Target, tetracycline repressor protein class D from Corynebacterium: MQLTREDIITTAVKLLNTYGFADMTMRRIATTLGVVPGALYWHVANKQALIAEIAASFITHLDGASTLELVANLRKILLAHRDGAELVTAALSQADSPTWTHLTEKFAEALRETGADDSARRIAAETLVHLVLGTTVMDQNRAQLEALTKTSTDDDAAQSTSSSNEATLADSSLLQGAEIIIAGVRQFTP

Starting binder, a nanobody (VHH): EVQLVESGGGLVQPGGSLTLSCAASGFTFSENHMAWYRQAPGKKRELVAGIATDGSTGYMDSVKGRFTISRDNAKNSVYLQMNSLRAEDTAVYYCARVIVSDDDDPRLVDSWGQGTLVTVSS

Backbone model:
């Protein structure tokens, strides 16, 4: 009877993990909660606002003492949910996203240790966020394709090992890419 | 065609109460979601309370527990009972018909009333 914003977010995240981002729809959320779709809009303005709130809730727990730790922890957050990187990318693409601003400020603050000026640190922070999002979206898509291949022709342990090795290599490549960006930004000291 | 006419606004002391009414015509009232919005000077119009066709209600945090939205489908009317009024509640209050489209592209408000002024002042 008393529908809350928290109920909507919790239900949306469950649907995300069960069916994926494309199938996390306002109609399914309403049906799962036992209300008409109109009732959802007392608590969220639209699906885009709901996506923004979900992404903000994921990012709230991001911490790290260093830039590389922030990179690794952001990736972990995105991987914690099915299509998590795609959902966060959609949220951060909205105009004047407070979550984008907050996220890039965290990275820019961590980059103070480089000695680079404010402009360079802001650009590097944005570049690092894009790197994590882009690599993680591709990794999640690759894993879904691998699961489909494994379901239809699952007779080779080497194929499973190869998929695990690709995920491990992608993590290593992400951190090496981040180190390249950090090294580059050090060239922009005043 | 669609008409929403608010009434019941006025001047009231802090801690007082008012009941706003909205008479609707030009559409099938029982099949439409209805809401109250408000706009204080220099601020954007904001949702105060909504009531869906299934009777489900929602309230903004600052009015929860103090305001109650209701509807009477036989009278094509929606009401806002406002208790424990504060200076911050001073605004023009608007009745709205809310249209919910399918996923990903809802049309939130398609019709507004003319507004009724509520002033909370000692």

The site centred on a helical stretch of the target around W42, with both chains numbered sequentially rather than by an antibody scheme. Binder H33, A35, L47 and V98 surrounded W42, and binder S56 hydrogen-bonded to it through its backbone. CDR2 also met target V36 and A39, while CDR3 reached target R27, G38, Y41 and K47. All structures and outcomes here were computed, not measured.

The first design was S56L+V100T, at the serine bonded to target W42 and a valine resting on target G38 and Y41. So edited, the binder was predicted to bind less strongly than the start, which remained the parent, the best design so far. No reliable pose emerged. A bulkier residue at 56 or a more polar one at 100 may have disturbed the fit.

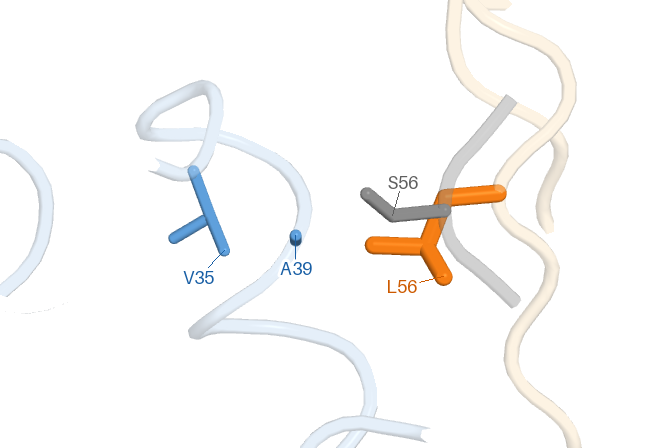
S56L near target V35 and A39, with the old side chain gray, the new one orange and target residues blue. In every panel, a dashed line is a polar contact in that particular model; the text counts only contacts that most of the models share.

G50D replaced a CDR2 glycine that only grazed target W42. For this variant, predicted binding deteriorated. The binder could not be placed with confidence, perhaps because a carboxylate was crowded against the tryptophan and cut off from water.

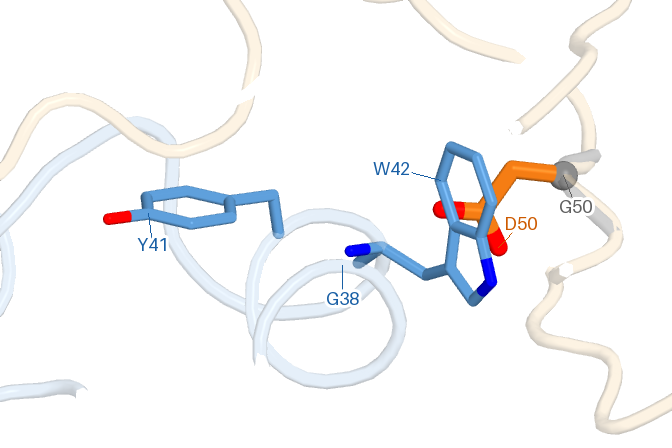
G50D with target G38, Y41 and W42.

Next came D103Y, at a CDR3 aspartate in marginal contact with target M26 and R27. It worsened modelled binding and left the pose uncertain. Losing a negative charge near R27, or adding a large ring, could have been responsible.

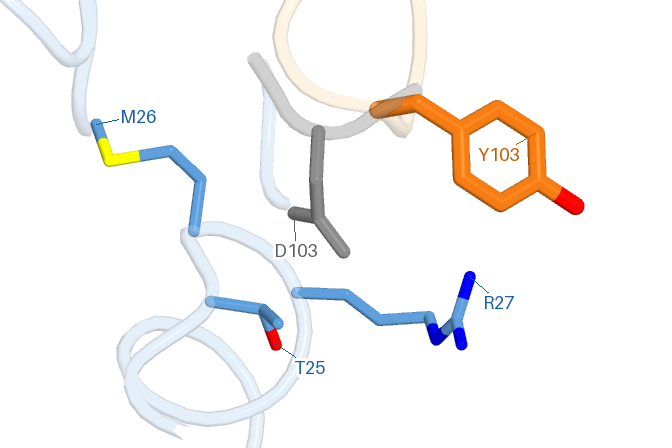
D103Y with target T25, M26 and R27.

D105E+R107N changed two CDR3 residues that had no lasting contact with the target. With these swaps the binder was predicted to bind more strongly, and it became the parent. The E105 backbone hydrogen-bonded to target Y41, while N107 lay against target G38 and Y41 and bonded to the G38 backbone. Elsewhere, binder T57 bonded to target H43 and binder D61 formed a salt bridge with target R5, though binder H33 and V100 lost some packing. A shorter, neutral residue at 107 plausibly let the loop approach the helix, but neither swap was tested alone.

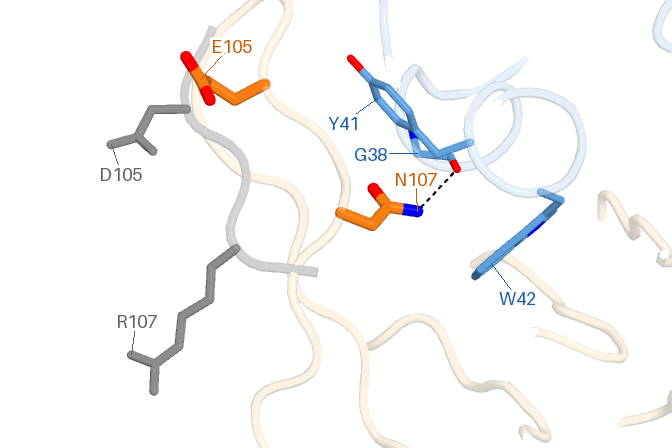
D105E+R107N with target G38, Y41 and W42.

G50I+I51L altered neighbours that both brushed target W42. Computed binding deteriorated sharply against the new parent, and no dependable pose was found. Together with G50D, this suggested a shortage of room at 50, although I51L may have contributed.

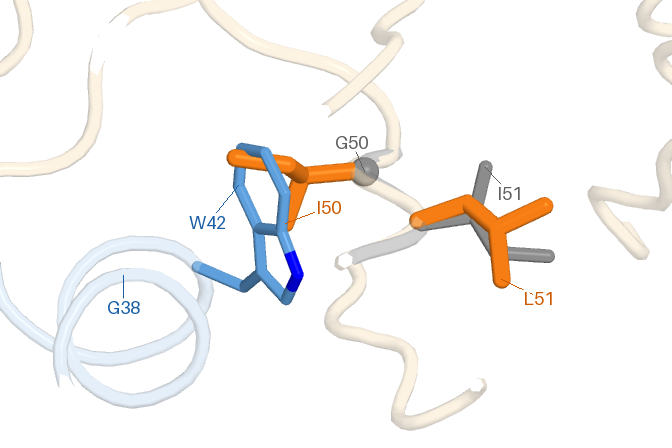
G50I+I51L with target G38 and W42.

In I51M+T53D, the old residues had only skimmed target W42 and V36, respectively. The pair greatly worsened predicted binding and gave no trustworthy pose. Such light contacts did not explain so large a loss.

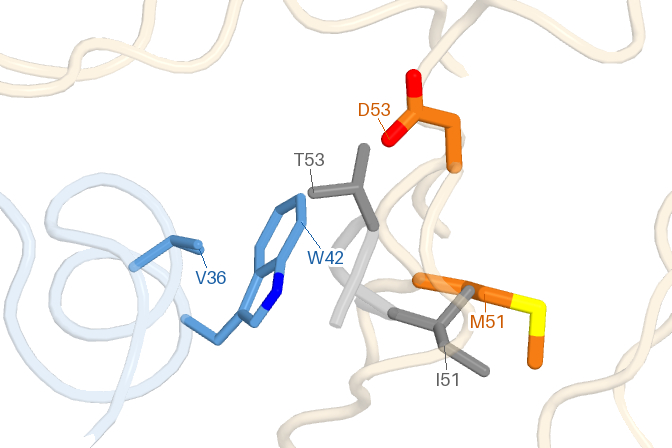
I51M+T53D with target V36 and W42.

D54E+D104S replaced two aspartates. D54 had packed against target V36 and bonded to its backbone. D104 had touched target T25, M26 and K47, with a hydrogen bond to the M26 backbone and a salt bridge to K47. This design was expected to bind far less strongly, and its placement was unresolved. Glutamate may have overreached at 54, and serine could not keep the salt bridge, but their shares were unknown.

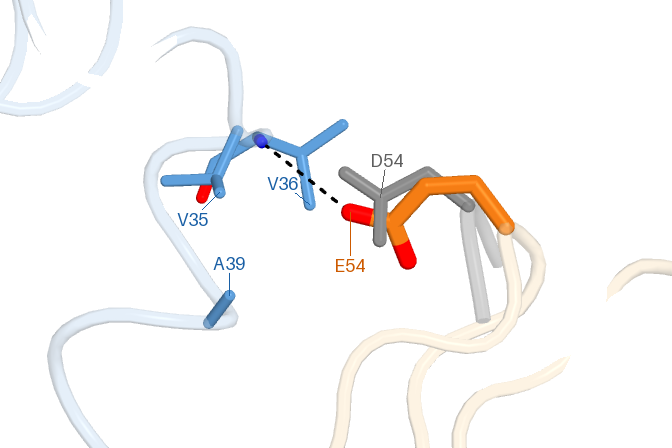
D54E with target V35, V36 and A39.

G58R put a long, charged side chain on a glycine that lay at the edge of contact with target W42 and H43. Modelled binding fell steeply, with no convincing pose. The likeliest reading was that CDR2 passed too close to the helix to accommodate it.

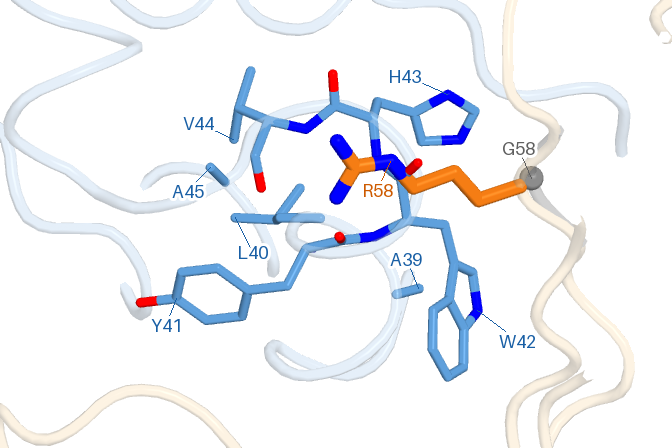
G58R with target A39 through A45, including W42 and H43.

Then came N107P, at the asparagine that lay on target G38 and Y41 and bonded to the G38 backbone. It greatly improved predicted binding and was carried forward. P107 kept the packing on Y41 without that hydrogen bond. Binder H33 regained target G38, and binder V100 regained both G38 and Y41, while binder T57 and P106 lost contacts. Proline restricts the backbone, so it may have held CDR3 in a shape that suited the helix.

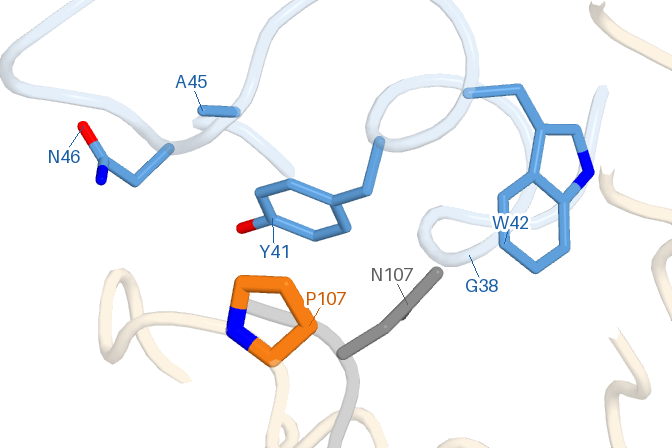
N107P with target G38, Y41, W42, A45 and N46.

G50Y+A52M enlarged the glycine beside target W42 and an alanine that sat against target A39 and W42. The edited binder was predicted to bind less strongly, and the parent stayed. The pose shifted: Y50 packed against target W42 and H43 and hydrogen-bonded to H43, while M52 hardly reached W42. Binder T57 and Y59 picked up the target's first three residues, but binder H33 lost its packing and D54 its hydrogen bond. The added bulk seemed to displace the binder, and the new contacts did not compensate.

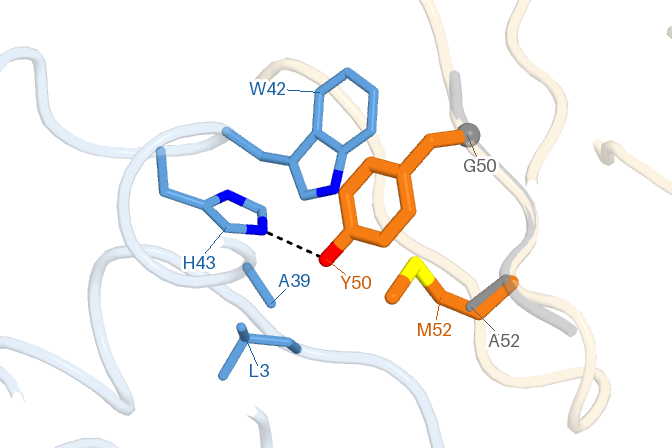
G50Y+A52M with target L3, A39, W42 and H43.

D104G+P106Q removed the aspartate that touched target T25, bonded to the M26 backbone and paired with K47, along with a proline that grazed target N46. For this variant, predicted binding improved, and it became the parent. The G104 backbone bonded to target Y41, which Q106 only brushed. Binder E105 now held the M26 hydrogen bond and a salt bridge to K47, and the binder D102 backbone bonded to target R27. Either swap could have loosened the loop enough for E105 to take over the aspartate's role.

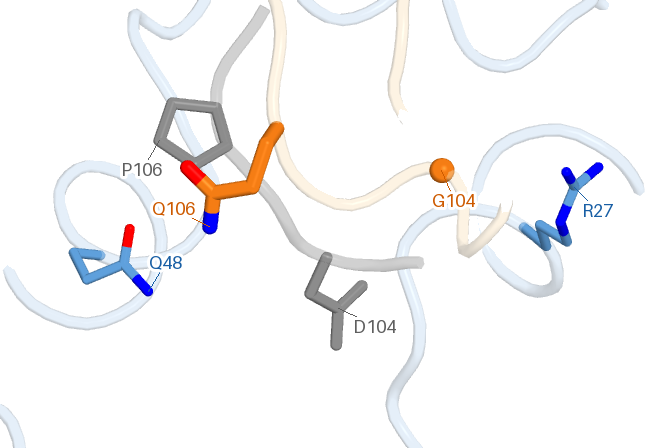
D104G+P106Q with target R27 and Q48.

M34I+D54L involved a methionine in faint contact with target W42 and the aspartate bonded to the target V36 backbone. It made computed binding far worse. I34 stayed marginal, and L54 still packed against V36 but lost the hydrogen bond. That bond was the most visible cost, although M34I could have disturbed the nanobody's core.

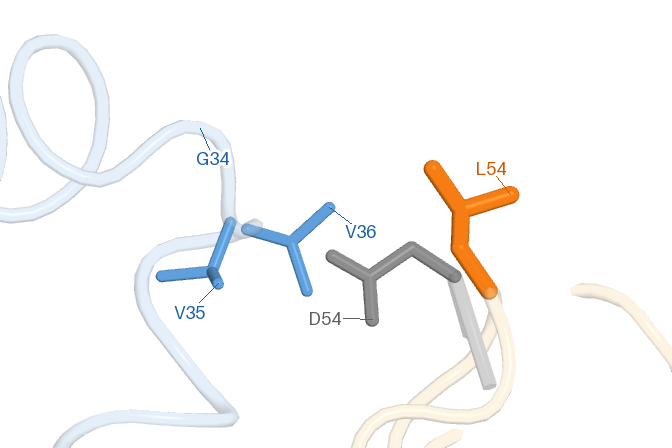
D54L with target G34, V35 and V36.

S101E changed a serine that just reached target R27. The binder was predicted to bind about as strongly as the parent, and the swap was not kept. E101 found no steady partner. Binder E105 gained packing on target T25 and lost it on K47, and binder D102 lost its bond to R27. The added charge probably faced solvent.

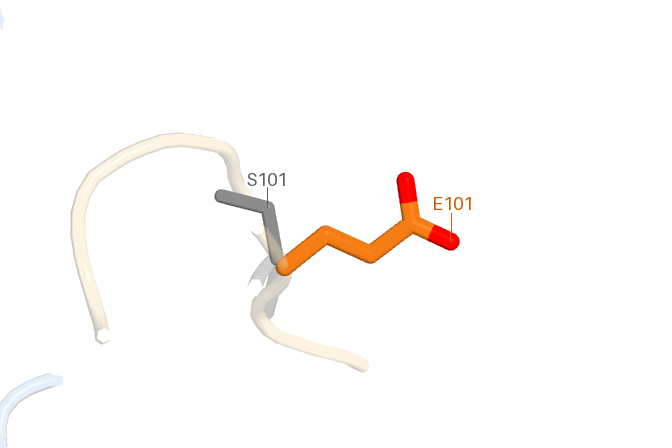
S101E, with no target residue near enough to be drawn.

H33E+A52I replaced a histidine lying on target G38 and W42 and the alanine against target A39 and W42. Predicted binding deteriorated severely, and no credible pose remained. Charge beside the tryptophan, a branched residue in a tight space, or both may have spoiled the pocket.

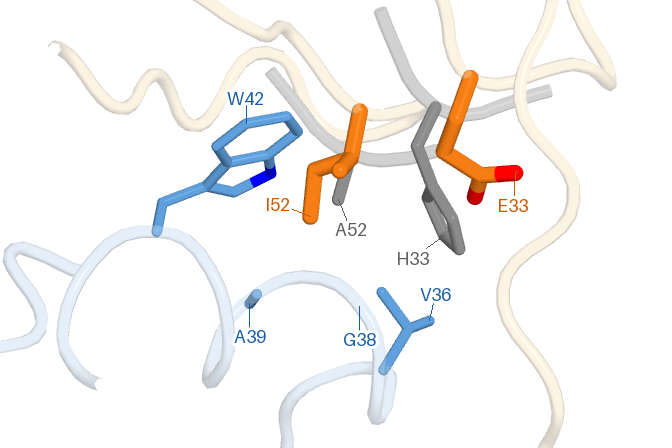
H33E+A52I with target V36, G38, A39 and W42.

G58L+V100H changed the glycine skirting target W42 and H43 and the valine against target Y41. The pair greatly worsened modelled binding and left the binder without a settled position. Crowding at 58 would agree with G58R, though histidine may also have fitted poorly at 100.

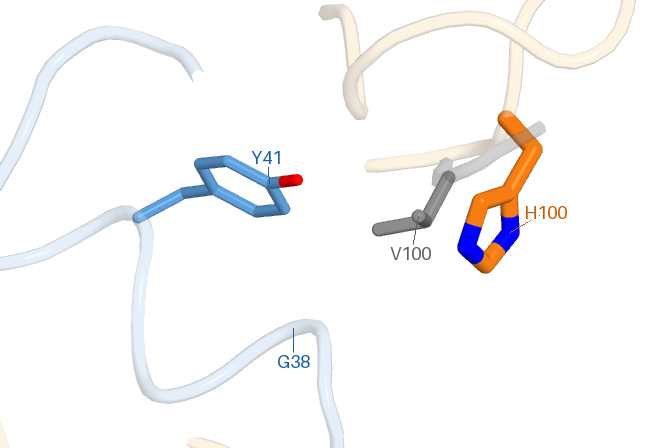
V100H with target G38 and Y41.

The best design overall carried D104G+D105E+P106Q+R107P relative to the start. It was predicted to bind far more strongly, with a confidently modelled interface.

Its sequence: EVQLVESGGGLVQPGGSLTLSCAASGFTFSENHMAWYRQAPGKKRELVAGIATDGSTGYMDSVKGRFTISRDNAKNSVYLQMNSLRAEDTAVYYCARVIVSDDGEQPLVDSWGQGTLVTVSS

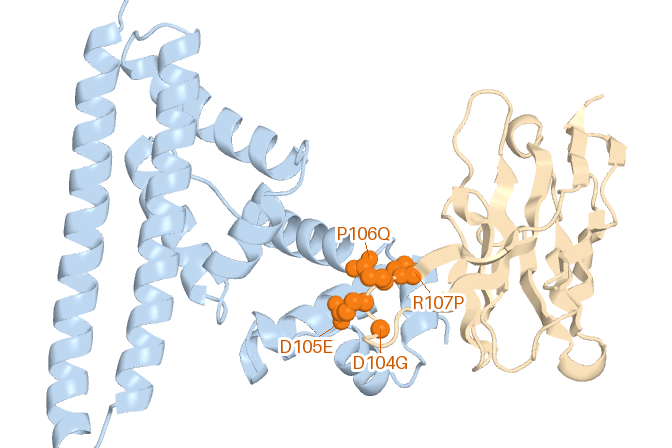
The whole final complex, with the target pale blue, the binder pale orange and side chains that differ from the start as orange spheres.

The predictions favored a largely nonpolar pocket for target W42, made of binder H33, A35, L47, A52 and V98, with a hydrogen bond from the S56 backbone. They favored a compact CDR2, with glycine at 50 and 58 and probably alanine at 52. Aspartate at 54 appeared to suit the target V36 backbone, and valine at 100 to suit target Y41, although 33, 52, 54, 56 and 100 were changed only in pairs.

In CDR3, the predictions favored proline at 107 against target Y41 and N46, the one gain isolated by a single swap. They also favored a loop with G104 and Q106 in which the acidic E105 reached target M26 and K47. They argued against side chains at 50 or 58 and tyrosine at 103 and, less certainly, against added bulk or charge around target W42 and loss of the hydrogen bond from binder D54.